Engineer: The target is a Rieske domain-containing protein: MSEEGFERVASLSELEDDTPLRVELDGVPVSVVRTEGEVFAINDICSHANVSLSEGDVEDCTIECWLHGSRFDLRTGKPSGLPATRPVPVYPVKIEGDDVLVSVTQES

The starting minibinder is: GYREVLREMARQNPRFGRLLRWLIRNDRRLFRRMVRRFGIAFRYFAEEGLYEPSEIARFIRIIAKWLEKDRRVREFLAQ

Folding the sequences together gives this model.
């Protein structure tokens, strides 16, 4: 049985720690982040400013927008403080061997 | 585009400017990876034409942290 909406976005071995990989799934920009032994997928568009989170800083399982410094939890998408006040969607991730799979039809 | 932004970053932060010159001389592949890695941000700053110091400082910090994944960069910055 196929998994509901999951698509392969990258090789796990090719993901650099704390260096987000920007991918596009069905027109949805996604930031794929490997950090602290886990892989997360978050919508790539900062909710405070319309800029790419993939070019931001990853630290302590969060990602910081490079423009105004909004920081989002990679597990939940919730901002950890101002200026952002709205969460960014996060997506389920599956690891099958060396394949990283993400579904943008669900939010985690 | 990005050259204009890098010139302004180097003007605002001479130590970062020295790092950029070191990169170009010693590892142009890593330099090009940096430009691609942060391509959206470079375009944003180039299009604005106004380089707000706090935004430039944050962007420099983020770039430098990413570059410091390379041991030679860490050694250069430790001097």
């Amino acid at each position: 049985m196929s998994e509901e909406g999951f698509e392969r976005v990258a090789s796990l071995s090719e993901l650099e720690d704390d260096t987000p990989l920007r991918v596009e799934l069905d027109g949805v920009p996604v930031s794929v982040v490997r950090t602290e032994g886990e892989v997360f997928a978050i919508n790539d568009i900062c909710s405070h400013a319309n800029v790419s989170l993939s070019e931001g800083d990853v630290e302590d399982c969060t990602i910081e927008c490079w423009l105004h410094g909004s920081r989002f939890d990679l597990r939940t998408g919730k901002p950890s403080g101002l200026p952002a006040t709205r969460p960014v969607p996060v997506y389920p991730v599956k690891i099958e061997g060396d394949d990283v799979l993400v579904s943008v039809t669900q939010e985690s | 585009g990005y050259r204009e932004v890098l010139r302004e970053m180097a003007r605002q932060n001479p130590r970062f400017g020295r790092l950029l010159r070191w990169l170009i001389r010693n590892d142009r592949r890593l330099f090009r990876r940096m430009v691609r890695r942060f391509g959206i941000a470079f375009r944003y700053f180039a299009e604005e034409g106004l380089y707000e110091p706090s935004e430039i400082a944050r962007f420099i910090r983020i770039i430098a942290k990413w570059l410091e994944k390379d041991r030679r960069v860490r050694e250069f910055l430790a001097q």

Analyst: All structures and binding outcomes here are computed rather than measured.

Engineer: Y44K replaces a tyrosine in binder helix 3 that rests against target Trp66 and Leu67. Is the variant better, worse or tied?

Analyst: Better, by prediction, so it becomes the working design. Lys44 touches target Val51 and Trp66, while binder Ile40 picks up target Arg22 and binder Arg37 leaves target Thr19. Lysine may suit this acidic target by adding positive charge while keeping some hydrocarbon contact.

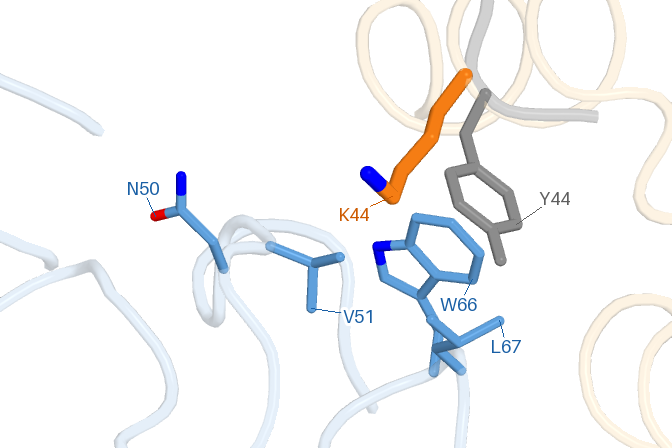
Y44K near target Val51, Trp66 and Leu67, with the old side chain gray, the new one orange and target residues blue. Dashes in these pictures mark polar contacts in a single prediction; the description keeps to bonds found in a majority of the models.

Engineer: Binder Ile62, in helix 4, lies against target Gly56, Asp57 and Trp66. Could I62R weaken the interaction?

Analyst: Yes, the prediction is much weaker binding. No reliable pose emerges, so the new contacts are unknown. Despite the nearby aspartate, this spot may be too enclosed for a long, charged side chain.

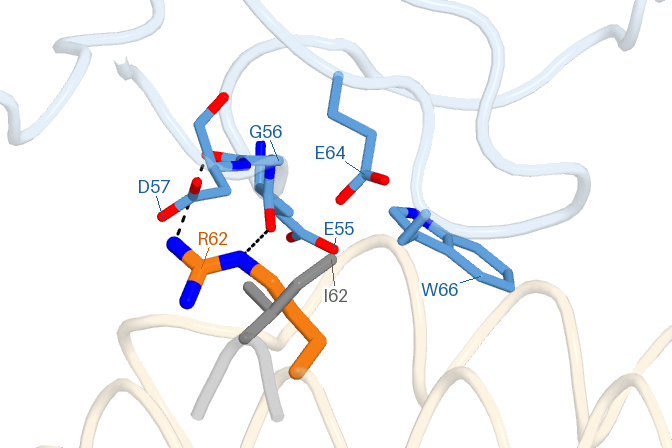
I62R with target Gly56, Asp57 and Trp66.

Engineer: Binder Arg37, in helix 3, hydrogen-bonds to the backbone of target Ser54 and Gly56 and touches target Glu55. How does R37Y rate?

Analyst: Very harmful, most likely, and the modelled placement is uncertain. Tyrosine probably cannot reproduce the way arginine offers several hydrogen-bond donors to backbone oxygens.

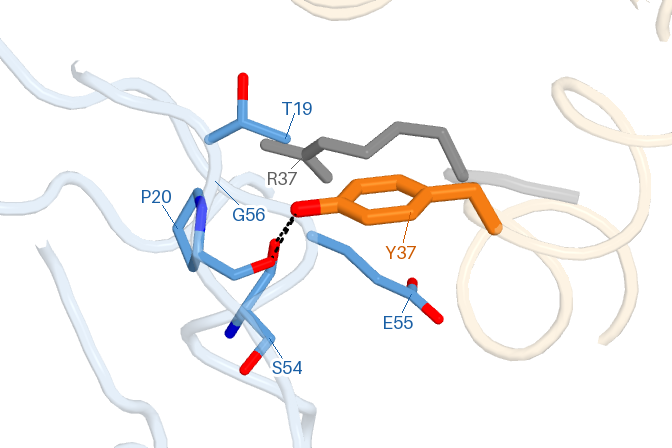
R37Y with target Ser54, Glu55 and Gly56.

Engineer: F59Y adds a hydroxyl to a ring in binder helix 4 that contacts target Trp66. How would you tag it?

Analyst: Far worse in the predictions, with no dependable pose. The hydroxyl may be buried without a partner, disturbing the interface or the binder's own core.

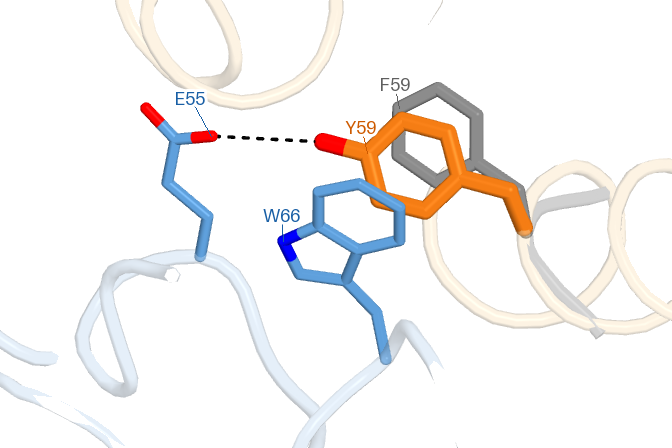
F59Y with target Glu55 and Trp66.

Engineer: Binder Lys69, in helix 4, forms a salt bridge with target Glu16 and hydrogen-bonds to target Thr19 and the Asp17 backbone. Could K69Y weaken binding?

Analyst: Yes, it is expected to weaken it greatly. The variant has no trustworthy pose, but losing a positive charge beside this acidic loop is a plausible cause.

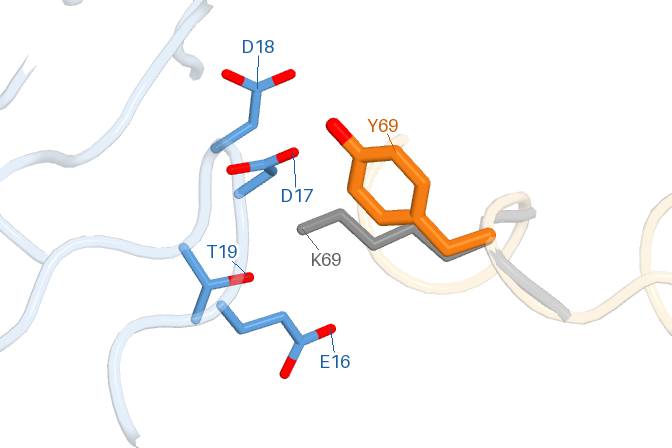
K69Y laid onto the earlier design's pose, beside target Glu16, Asp17 and Thr19.

Engineer: Rate R37A, which removes the binder arginine bonded to the backbone of target Ser54 and Gly56.

Analyst: Strongly harmful, by prediction, again without a clear placement. A small side chain fares poorly here just as a large ring does, suggesting that arginine's hydrogen bonds and charge are what matter.

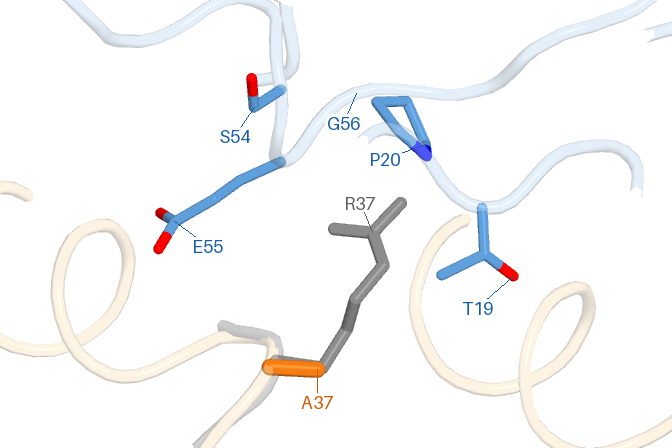
R37A overlaid on the earlier design's pose, near target Ser54, Glu55 and Gly56.

Engineer: K44V shortens the binder side chain lying against target Val51 and Trp66. Better, worse or tie?

Analyst: Worse, as modelled, so Lys44 stays. Valine keeps only target Trp66, probably for lack of reach, and it has no charge. Losses elsewhere include binder Arg37's bond to target Gly56 and binder Arg58's salt bridge with target Glu64.

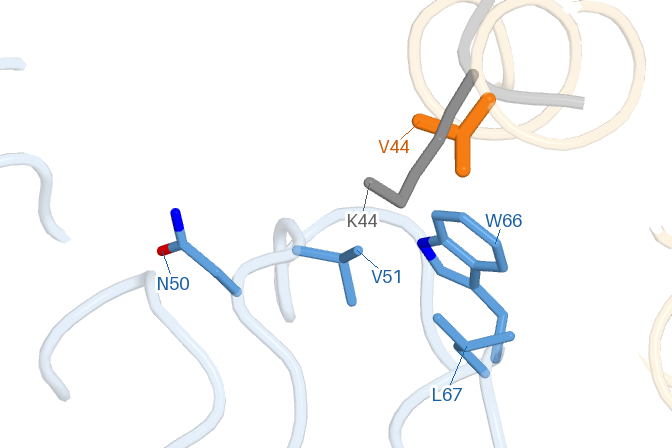
K44V with target Val51 and Trp66.

Engineer: Binder Ile40, in helix 3, touches target Arg22, Ser52 and Glu55, and its backbone hydrogen-bonds to that glutamate. Could I40G weaken the interaction?

Analyst: Unlikely; it is predicted to strengthen it greatly, and the swap joins the working design. Glycine keeps just the backbone bond, and binder Arg37 also stops leaning on target Glu55. Lost contacts don't explain the gain. Perhaps removing the side chain lets the helix settle more comfortably against the glutamate.

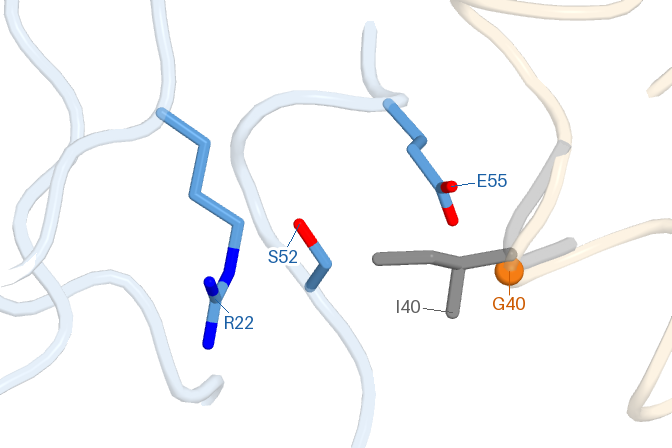
I40G with target Arg22, Ser52 and Glu55.

Engineer: Binder Phe45, in helix 3, contacts target Trp66. The binder's own Glu55, in helix 4, touches target Leu67 and hydrogen-bonds to target His68. How does F45I/E55I rate?

Analyst: Beneficial, the predictions say, and both swaps enter the working design. Both isoleucines meet target Trp66, and Ile55 keeps target Leu67 but gives up the histidine bond. Binder Lys44 gains a bond to the target Asn50 backbone, and binder Phe59 regains contact with target Trp66. A better nonpolar fit around that tryptophan may be responsible, though neither swap can be credited alone.

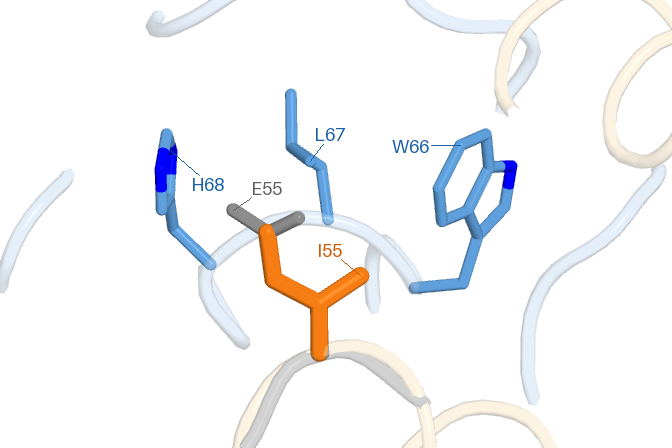
E55I with target Trp66, Leu67 and His68.

Engineer: L50I alters a binder loop residue resting on target Trp66. Which tag does it get?

Analyst: A predicted tie, so Leu50 stays. Isoleucine touches target Leu67 instead, apparently trading one nonpolar contact for a comparable one.

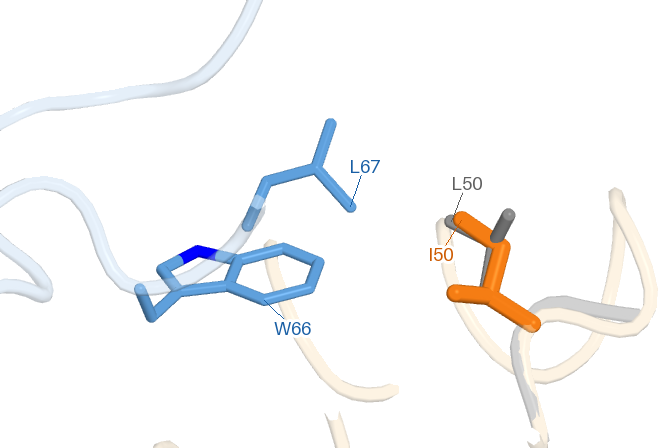
L50I with target Trp66 and Leu67.

Engineer: In binder helix 3, Val35 makes no lasting target contact and Gly39 only grazes target Glu55. Could V35I/G39S weaken binding?

Analyst: Unlikely; computed binding stays similar, and neither swap is kept. Ile35 still lacks a consistent contact and Ser39 merely brushes the same glutamate, so both side chains seem peripheral.

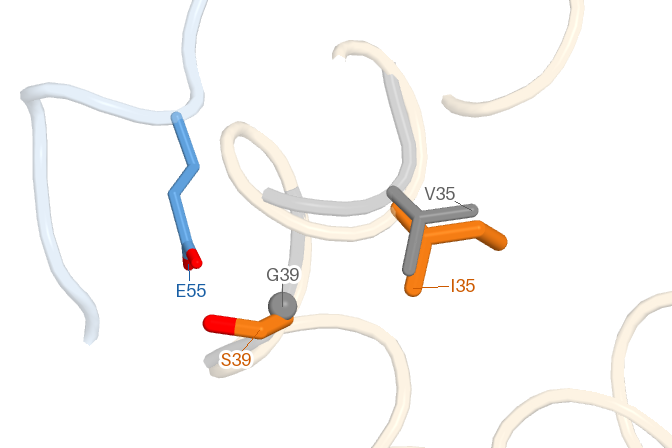
V35I/G39S with target Glu55.

Engineer: Binder Ala41, in helix 3, touches target Trp66 and bonds through its backbone to target Glu55. Binder Ile62 sits on target Gly56, Asp57 and Trp66. Rate A41N/I62F.

Analyst: Very harmful, according to the predictions. Asn41 touches both of alanine's partners, now bonding to the glutamate's backbone, and Phe62 adds target Glu64 and Cys65. However, binder Phe38 and Gly40 lose target Glu55, and binder Phe59 loses target Trp66. The extra bulk may push neighbors out of place, but the two swaps' effects cannot be separated.

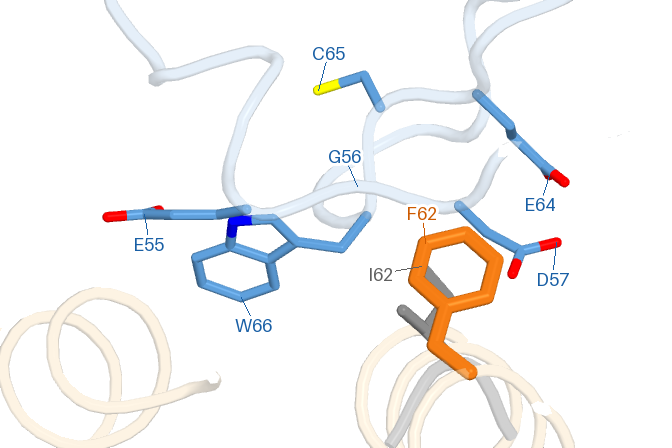
I62F with target Gly56, Asp57, Glu64, Cys65 and Trp66.

Engineer: Binder Lys44 now bonds to the target Asn50 backbone and touches target Val51 and Trp66. Is K44R better, worse or tied?

Analyst: Tied, as computed, and the working design keeps lysine. Arginine retains the backbone bond and the tryptophan contact but loses target Val51. Either long, positive side chain seems adequate.

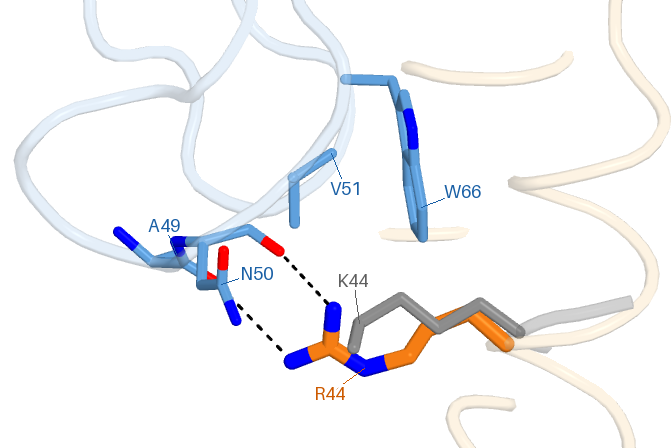
K44R with target Asn50, Val51 and Trp66.

Engineer: Binder Arg58, in helix 4, forms a salt bridge with target Glu64, bonds to the target Leu67 backbone and lies against target Trp66, His68 and Gly69. Could R58Y weaken the interaction?

Analyst: Yes, weaker binding is predicted. Tyrosine hydrogen-bonds to target Glu64 and the Asp57 backbone and still touches target Trp66. But binder residues 58 and 61 both lose their salt bridges, binder Gly40 loses its bond to target Glu55, and binder Ile55 leaves target Leu67. The new bonds apparently don't compensate.

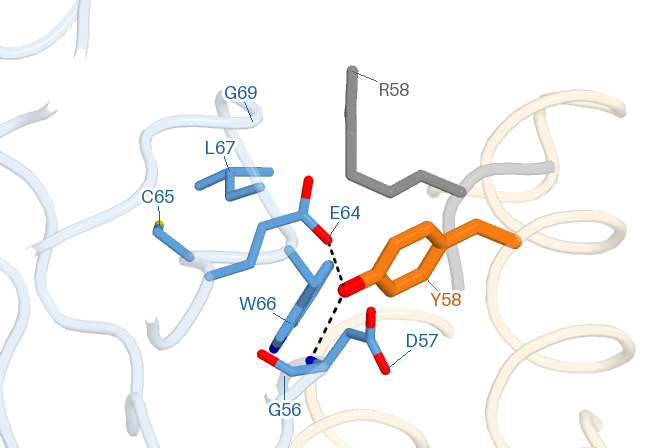
R58Y with target Asp57, Glu64, Trp66 and Leu67.

Engineer: Binder Arg37 holds the backbone of target Ser54 and Gly56. Binder Arg61, in helix 4, pairs with target Glu64 but sits near the like-charged target Arg71. How does R37G/R61N rate?

Analyst: Severely harmful, as modelled. Gly37 only skims target Glu55, and Asn61 has no stable partner. Binder Lys44 and Trp66 lose their bonds to target Asn50 and Thr19, respectively, though binder Lys65 gains one to the target Val58 backbone. The other swaps at position 37 suggest that losing Arg37 could be enough, leaving the effect of R61N unknown.

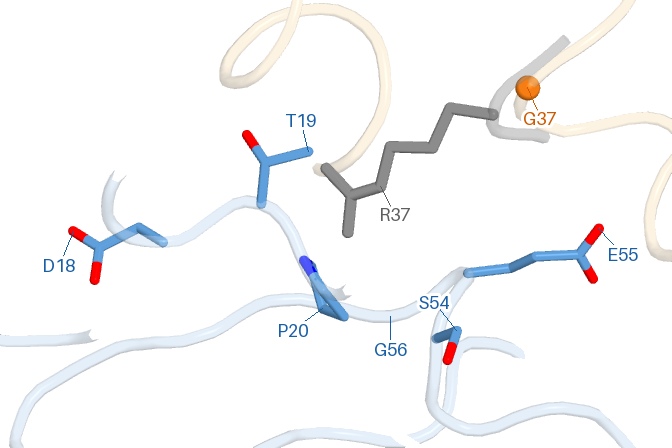
R37G with target Ser54, Glu55 and Gly56.

Engineer: R58M replaces the binder arginine that spans target Glu64 and Trp66 through Gly69. How would you tag it?

Analyst: Worse, by prediction, so Arg58 stays. Methionine touches target Trp66 and Gly69 but makes neither the salt bridge nor the backbone bond. Together with R58Y, this suggests that the position needs charge and hydrogen bonding as well as packing.

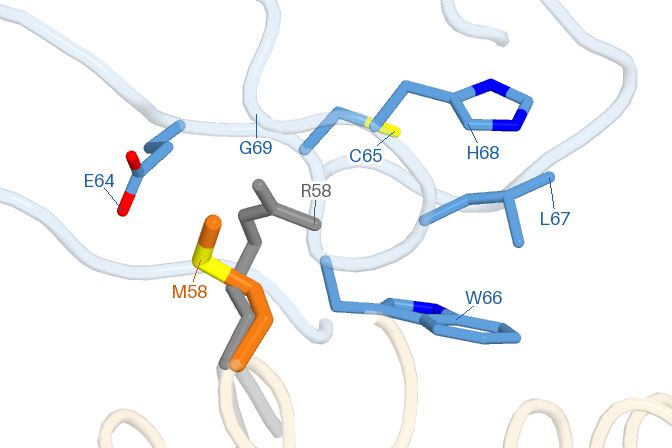
R58M with target Glu64, Trp66, Leu67 and Gly69.

Engineer: Which design ranks highest overall?

Analyst: The working design carrying I40G/Y44K/F45I/E55I, which is predicted to bind far better than the start and has a confidently modelled interface: GYREVLREMARQNPRFGRLLRWLIRNDRRLFRRMVRRFGGAFRKIAEEGLYEPSIIARFIRIIAKWLEKDRRVREFLAQ

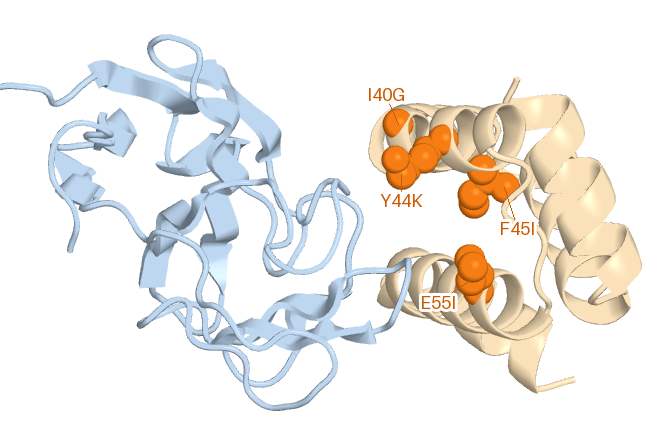
The final complex, with the target pale blue, the binder pale orange and side chains that differ from the start as orange spheres.

Engineer: What does this target want from a binder?

Analyst: The predictions favor a nonpolar patch around target Trp66 and Leu67, supplied by binder Ala41, Ile45, Leu50, Ile55, Phe59 and Ile62, with isoleucine also tolerated at 50. Beside it, they favor glycine over isoleucine at binder position 40, where the backbone of residues 40 and 41 bonds to target Glu55.

Around that center, they favor long, positive side chains on the binder: Arg37 for the backbone of target Ser54 and Gly56, lysine or arginine at 44 for the target Asn50 backbone, Arg58 for target Glu64 and the Leu67 backbone, and Lys69 for target Asp17 and Thr19. Binder Arg33, Arg61 and Lys65 add modelled salt bridges, though no variant isolates their value.

They disfavor giving up binder Arg37, Arg58 or Lys69, shortening position 44 to valine, putting a hydroxyl at 59 or arginine at 62, and enlarging 41 and 62 together.